# Editing a minibinder against a Chloroflexota nucleotidyltransferase domain-containing protein

The target was a nucleotidyltransferase domain-containing protein from Chloroflexota.

Target sequence: MAMQQISADQMQSLHDLLARSSDILVAYLFGSFARGKAGPLSDLDVAILLAGRLSREGRLQRRLDIGWEISHLLRVDAVDVVVLNDAPLPLAYRVLRDGVVLFCQDEDARIRYQADIISRYLDFKPLLERHARALIHRGRTGDLFNGHHPYHQALQRHRRRRGGPARNAEDPT

Starting binder: MSDSEKVDKNFEEFIKMADELSEVYKENGGDEELYDKIAEEFLEKMEEYLKKLSEEAREEFLDMVEEFLD

This is the structural model for those sequences.
């Protein structure tokens, strides 16, 4: 079944499903559904923060179980569940920036998690932007097919000099 | 694989790369020169993926990256 919006009744059902589990501390809707831009092929993206006593294997099993339960409840095949405990830092940040809280039973855990992820990501973000913007520039200008590396371009821009005519061996003769 | 699926897969790889770079930066005390060296390797891989996309899919991917950085 292709779903392009989540009705208020579906949201309540999703909340009630998640609330039955004592190990789910916080859950978010994120991705295209949270932004109101879901299409017929969009995944329903749900992120969950699980209680800290679960092992990694236990969290994997819970991810699969919850995905199946949501798929069954809403009659939607394309459900993606992210366990925030194990998520890559950039993905976790995106969930917090763009997501909508579906369910929260531990507000202190939510606030601490949010503060931790945001702090770590904002320290890292400028470094990521340096290289990602070079990728964007090369991809949009066609430089992508020249084999030139963004790092080498940065070095060349740093080394440029006004009035510095020769950087190689002189040829005075 | 459809262009939309290729774009989504490439964006997942971008996110994975960014996470790996964040760990490299943290593990090495914020050594930006080591970070830049390793980041260059990841960017080369991303560029190879982009070369395989249609122009329209490549622009969609780059828009997703740009929105992510904002």
């Amino acid at each position: 079944m292709a779903m392009q919006q989540i009705s208020a009744d579906q949201m309540q059902s999703l909340h009630d499903l998640l609330a039955r589990s004592s190990d789910i501390l916080v859950a978010y809707l994120f991705g295209s559904f949270a932004r109101g831009k879901a299409g017929p092929l969009s995944d329903l993206d749900v992120a969950i923060l699980l209680a800290g006593r679960l092992s990694r294997e236990g969290r994997l099993q819970r991810r699969l179980d919850i995905g199946w339960e949501i798929s069954h409840l809403l009659r939607v095949d394309a459900v993606d569940v992210v366990v925030l405990n194990d998520a890559p830092l950039p993905l976790a940040y995106r969930v917090l920036r763009d997501g909508v809280v579906l369910f929260c039973q531990d507000e202190d855990a939510r606030i601490r998690y949010q503060a931790d992820i945001i702090s770590r990501y904002l320290d890292f973000k400028p470094l990521l932007e340096r290289h990602a913007r070079a990728l964007i520039h090369r991809g949009r200008t066609g430089d992508l097919f020249n084999g030139h590396h963004p790092y080498h371009q940065a070095l060349q821009r740093h080394r440029r000099r006004r009035g510095g005519p020769a950087r190689n061996a002189e040829d005075p003769t | 694989m459809s262009d939309s699926e290729k774009v989504d897969k490439n964006f997942e790889e971008f996110i994975k790369m960014a996470d790996e770079l964040s760990e490299v930066y943290k593990e090495n005390g914020g050594d930006e020169e080591l970070y830049d060296k390793i980041a260059e390797e990841f960017l080369e891989k991303m560029e190879e993926y982009l070369k395989k996309l249609s122009e329209e899919a490549r622009e969609e991917f780059l828009d997703m990256v740009e929105e992510f950085l904002d």

All structures and binding changes here were computed by a model judging predicted interfaces, and none was measured.

## Aspartate 19 to asparagine, glutamate 47 to leucine

This pair of edits was likely neutral for binding relative to the parent, the best design so far, which stayed unchanged. In binder helix 1, Asn19 kept the hydrogen bond to the target's Leu89 backbone but lost Pro90. In helix 2, Leu47 traded a salt bridge with target Arg138 for packing against Leu135. The binder's Glu44 took over that bridge, perhaps compensating.

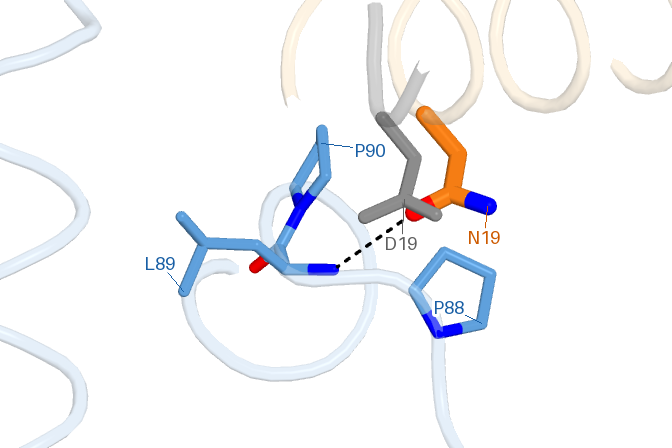
Aspartate 19 to asparagine near Pro88, Leu89 and Pro90, with the old side chain gray, the new one orange and target residues blue. The close-ups each come from a single predicted structure, whose polar contacts are dashed; the text follows the consensus of the predictions, so the two can differ.

## Glutamate 47 to threonine, leucine 69 to arginine

The mutant's predicted interaction lost strength against the parent, and it was dropped. Thr47 only hydrogen-bonded to target Arg138, though binder Glu40 supplied a replacement salt bridge. In helix 3, Arg69 lost leucine's packing on target Leu128 and put a positive charge near Arg133. Repulsion was a plausible cause, but neither edit was tested alone.

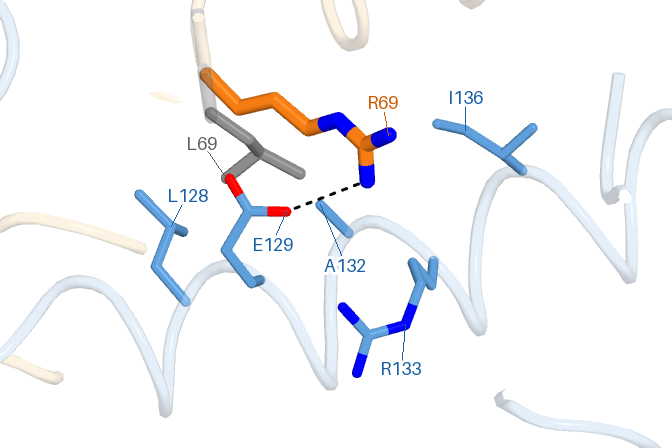
Leucine 69 to arginine, with target Leu128, Glu129, Ala132 and Arg133.

## Arginine 58 to tyrosine

After this edit, the modelled interface was much less stable, so the parent stayed. Arg58, in helix 3, had only grazed the target's Gly139 and Leu144, yet with tyrosine the model could not place the binder reliably. Such light contacts did not explain so large a loss.

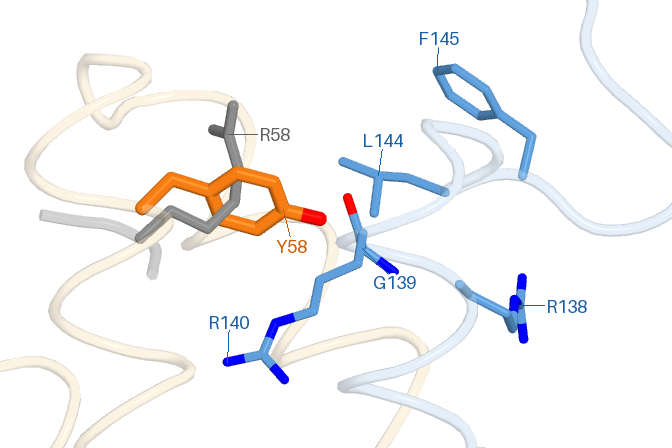
Arginine 58 to tyrosine, with target Gly139, Leu144 and their neighbors.

## Phenylalanine 14 to leucine

Leucine here left the binder's predicted hold looser than the parent's and was discarded. Phe14, in helix 1, had rested against target Ala132, whereas Leu14 found no lasting contact. The binder also shifted, taking its Asp19 off target Pro90, which may have mattered more than the missing ring.

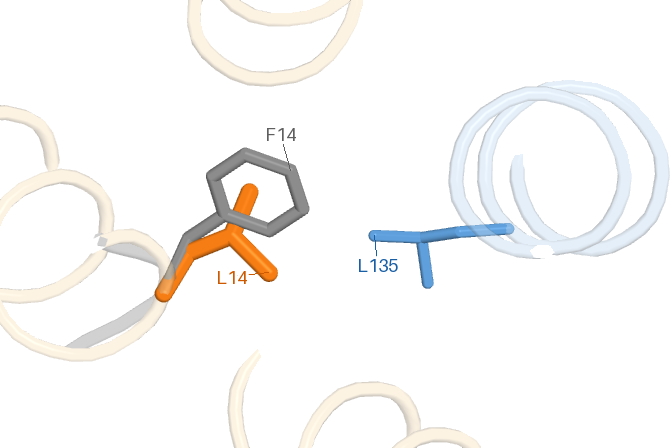
Phenylalanine 14 to leucine near target Leu135, with the old binder overlaid on the new pose.

## Phenylalanine 11 to leucine

This edit was probably neutral for binding and was not kept. Neither side chain at this helix 1 position touched the target consistently, so there was presumably little to gain or lose.

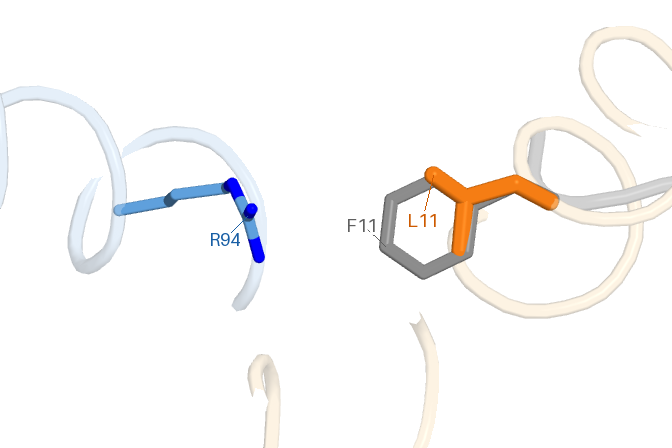
Phenylalanine 11 to leucine, with target Arg94.

## Lysine 37 to alanine, leucine 43 to asparagine

The predicted interaction gained strength, and this mutant became the parent. Both edits lay in helix 2, where position 37 had no stable target contact before or after. Leu43 had packed against the target's His131 and Leu135. Asn43 stayed against His131 and hydrogen-bonded to its backbone, while binder Glu47 picked up Leu135. An amide can satisfy a backbone polar group as leucine cannot, making Asn43 the likelier contributor, though it was not isolated.

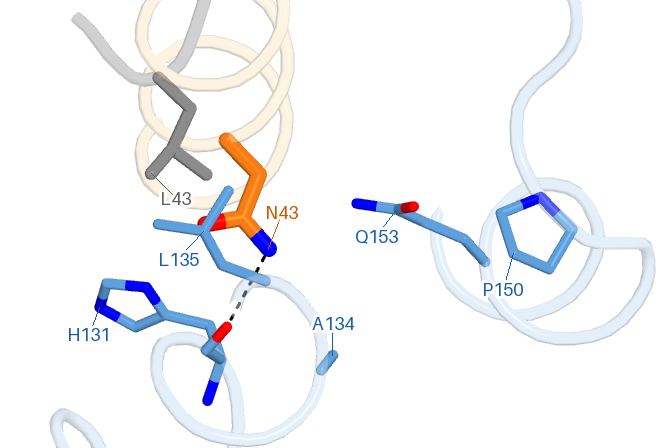
Leucine 43 to asparagine, with target His131, Ala134 and Leu135.

## Aspartate 36 to asparagine, glutamate 44 to aspartate

The interface after these helix 2 edits was plausibly as stable as before, and the parent stayed. Asn36 replaced a salt bridge to target Arg130 with a hydrogen bond, and the shorter Asp44 no longer reached target His149. Neither the charge nor that contact appeared essential.

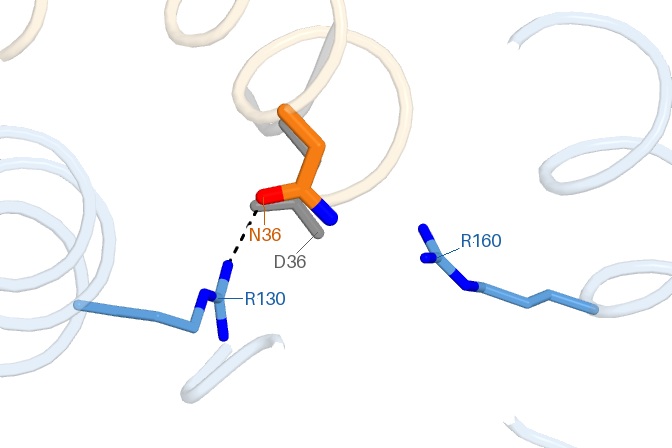
Aspartate 36 to asparagine, with target Arg130 and Arg160.

## Phenylalanine 14 to alanine, glutamate 32 to proline

Together these left the predicted hold about as it was, and neither was kept. Ala14 lost target Ala132, and Pro32, early in helix 2, lost target Leu127. Binder Tyr25 gained packing on target Phe124, possibly offsetting both. The ring at 14 was thus dispensable here, and the contacts did not settle why leucine had fared worse in the earlier parent.

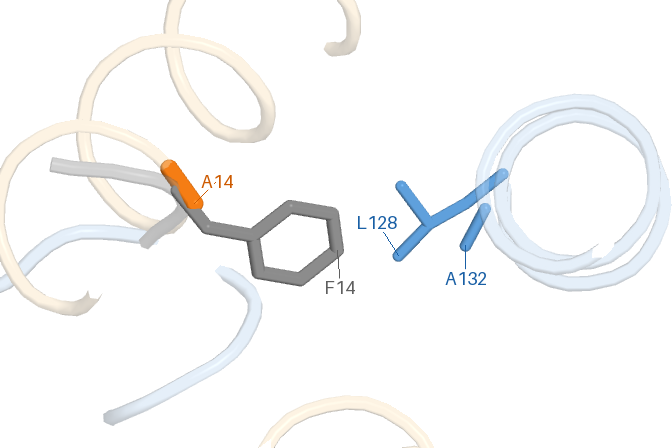
Phenylalanine 14 to alanine, with target Leu128 and Ala132.

## Asparagine 43 to leucine, lysine 51 to valine

This pair was likely detrimental to binding and was dropped. Leu43 returned to target Leu135 but lost the hydrogen bond to the His131 backbone. Val51, also in helix 2, touched target Phe145 instead of Leu144, and binder Glu47 lost packing on Leu135 and Arg138. This again pointed toward asparagine at 43, although the valine could have shared the blame.

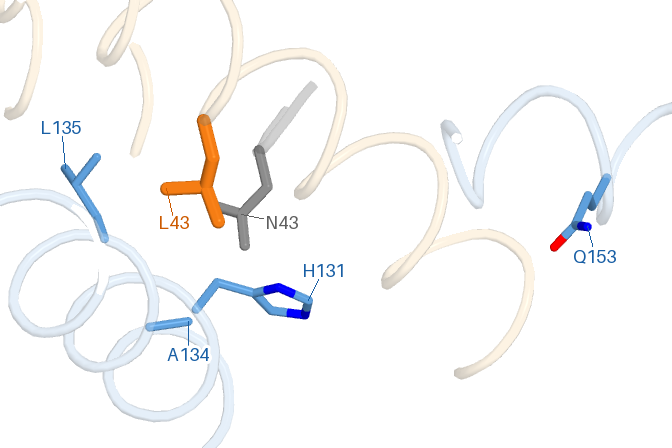
Asparagine 43 to leucine, with target His131, Ala134 and Leu135.

## Lysine 26 to glutamate

The glutamate mutant's computed interaction was stronger, making it the new parent. Lys26, in helix 1, had sat near the similarly charged target Arg120, and Glu26 formed a salt bridge with it. Turning repulsion into attraction probably drove the gain. Helix 1 also added packing on target Pro90, Phe124 and Leu135, although binder Asp19 lost its hydrogen bond to the target's Leu89 backbone.

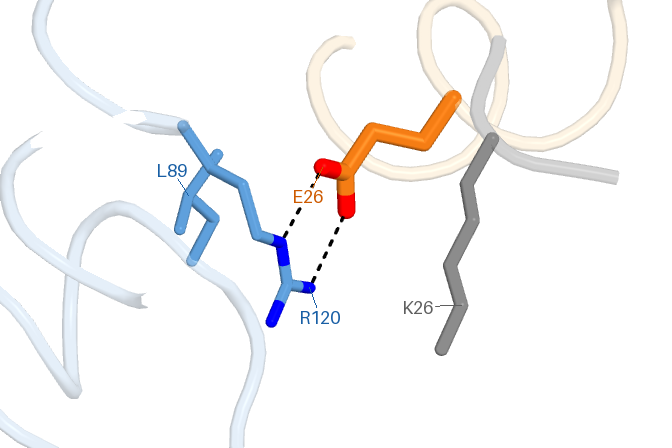
Lysine 26 to glutamate, with target Leu89 and Arg120.

## Leucine 21 to isoleucine, isoleucine 38 to aspartate

The interface after these edits was plausibly less stable, so the parent stayed. In helix 1, Ile21 lost the contact leucine had made with target His131. Position 38, in helix 2, merely brushed target Leu155 before and Arg167 after. Lost packing or aspartate's poor fit to a helix could have been responsible, and a new salt bridge from binder Asp19 to target Arg94 did not make up for it.

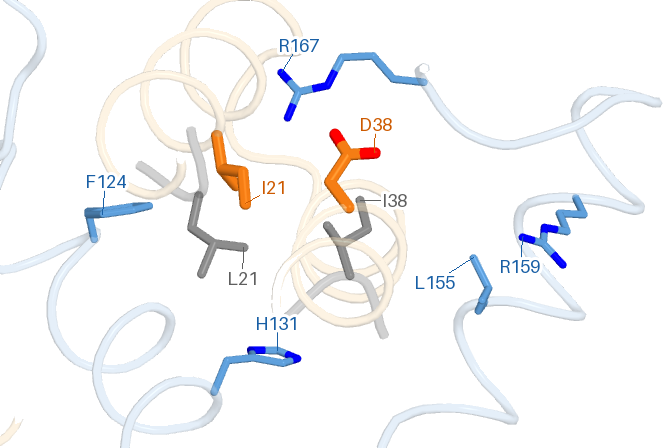
Leucine 21 to isoleucine and isoleucine 38 to aspartate, with target His131, Leu155 and Arg167.

## Aspartate 19 to tyrosine, phenylalanine 68 to tyrosine

These edits tightened the predicted hold, and both were carried forward. Asp19 had touched only target Pro88, while Tyr19 covered Pro88, Pro90 and Leu91, a nonpolar patch well suited to an aromatic ring. In helix 3, Tyr68 kept packing on target Arg94 and added a hydrogen bond to it through its own backbone, rather than the new hydroxyl. The broader packing at 19 was an appealing explanation, but the credit could not be divided.

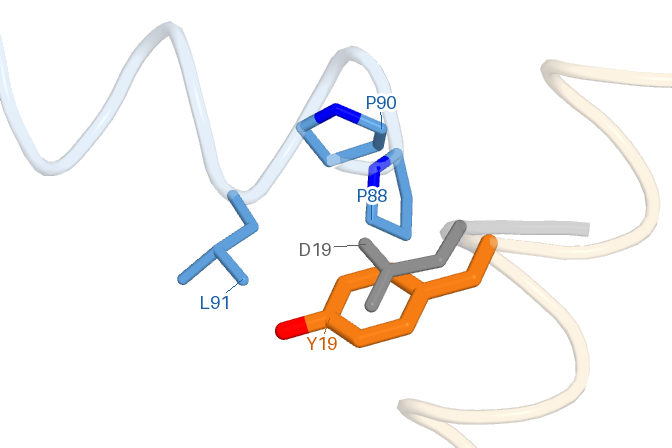
Aspartate 19 to tyrosine, with target Pro88, Pro90 and Leu91.

## Leucine 69 to alanine

Alanine here was likely neutral for binding and was not adopted. Leu69 had packed against the target's Leu128, Glu129, Ala132 and Arg133, whereas Ala69 only skimmed the surface. Binder Tyr68 gained Leu128, and binder Asp70 made a backbone hydrogen bond to target Lys125, so the neighbors may have compensated.

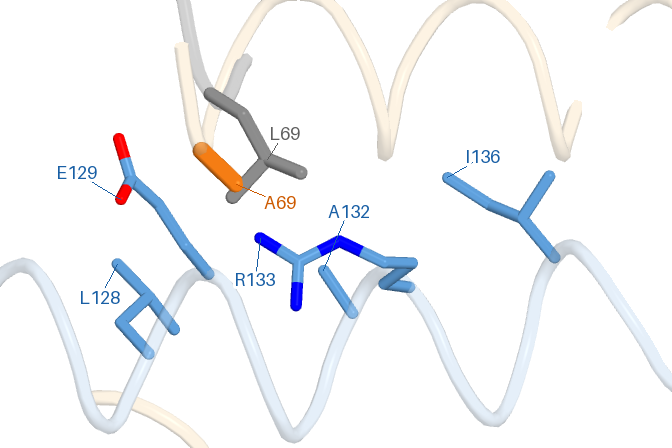
Leucine 69 to alanine, with target Leu128, Glu129, Ala132 and Arg133.

## Glutamate 41 to aspartate, leucine 62 to phenylalanine

This mutant roughly kept the parent's predicted strength and did not replace it. Position 41, in helix 2, had no persistent target contact either way. In helix 3, Phe62 lay against the target's Ile136, Gly139 and Arg140, just as leucine had, so the extra bulk seemed to fit without adding much.

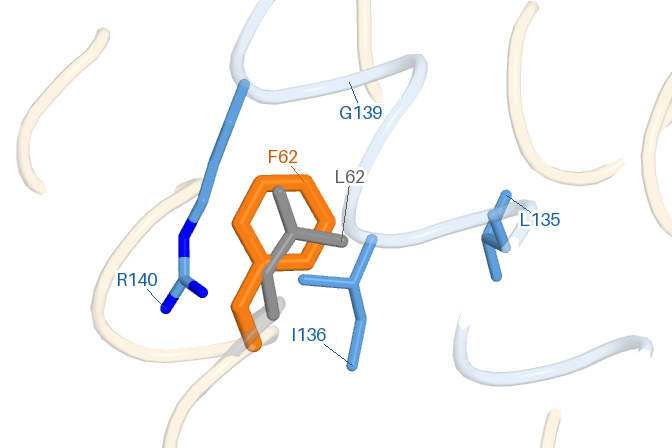
Leucine 62 to phenylalanine, with target Ile136, Gly139 and Arg140.

## Glutamate 40 to asparagine

The modelled interface was about as stable as before, and the parent stayed. Neither residue at this helix 2 position engaged the target steadily, which probably explained why removing the charge mattered little.

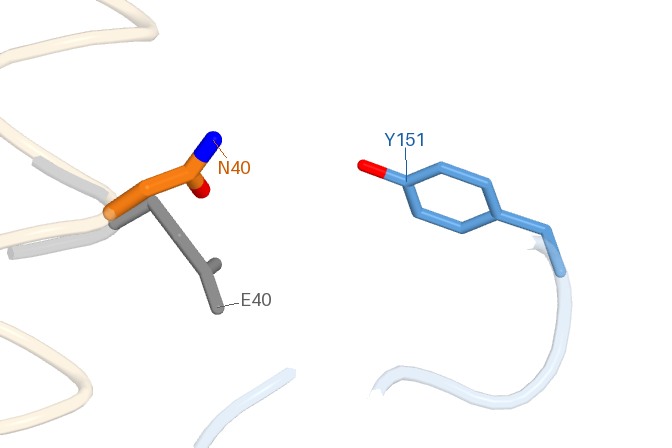
Glutamate 40 to asparagine, with target Tyr151.

## Methionine 17 to phenylalanine, aspartate 36 to asparagine

These edits left the predicted hold essentially unchanged and were not kept. Position 17, in helix 1, formed no regular target contact with either side chain. Asn36 again swapped the salt bridge with target Arg130 for a hydrogen bond, suggesting that a neutral polar partner sufficed.

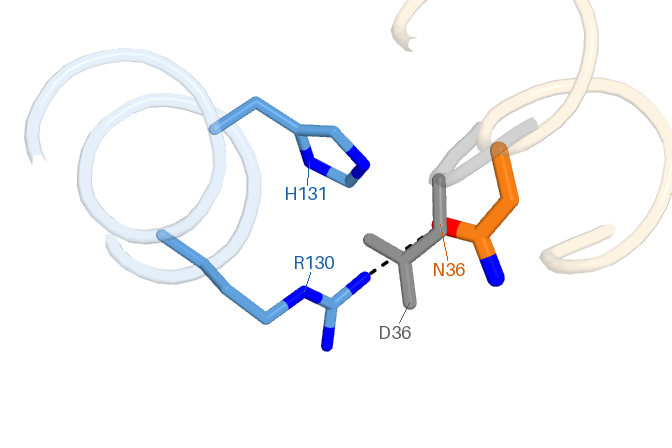
Aspartate 36 to asparagine, with target Arg130 and His131.

## The resulting design

The best design combined aspartate 19 to tyrosine, lysine 26 to glutamate, lysine 37 to alanine, leucine 43 to asparagine and phenylalanine 68 to tyrosine. It was predicted to bind far better than the start, with a confidently modelled interface.

Final binder: MSDSEKVDKNFEEFIKMAYELSEVYEENGGDEELYDAIAEEFNEKMEEYLKKLSEEAREEFLDMVEEYLD

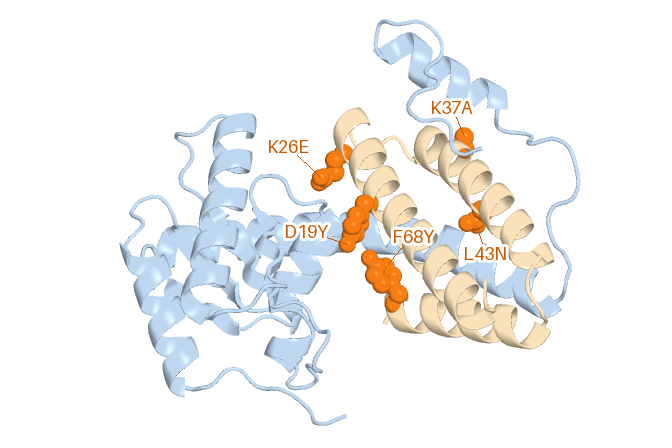
The whole final complex, with the target pale blue, the binder pale orange and side chains that differ from the start as orange spheres.

## What this target wants from a binder

The predictions favored an acid at binder position 26, facing target Arg120, and this was the only gain from a single edit. Within paired edits, they favored an aromatic ring at 19 over target Pro88, Pro90 and Leu91, an amide at 43 reaching the His131 backbone, and tyrosine at 68 beside Arg94.

Binder Tyr25 and Tyr35 packed on target Phe124 and Leu127, Met46 and Leu50 on Leu135, and Val65 on Ile136. Acids at binder 59, 63 and 66 paired with target Arg140. None of these was edited, so their importance rested on modelled contacts alone. Binder Glu47 bridged to target Arg138, although leucine there was tolerated when another acid stepped in. Position 36 accepted an acid or an amide, 62 leucine or phenylalanine, and 69 leucine or alanine.

The predictions argued against lysine at 26, leucine at 14 and, most strongly, tyrosine at 58. With less certainty, since the edits came in pairs, they disfavored arginine at 69 near target Arg133 with threonine at 47, leucine at 43 with valine at 51, and isoleucine at 21 with aspartate at 38.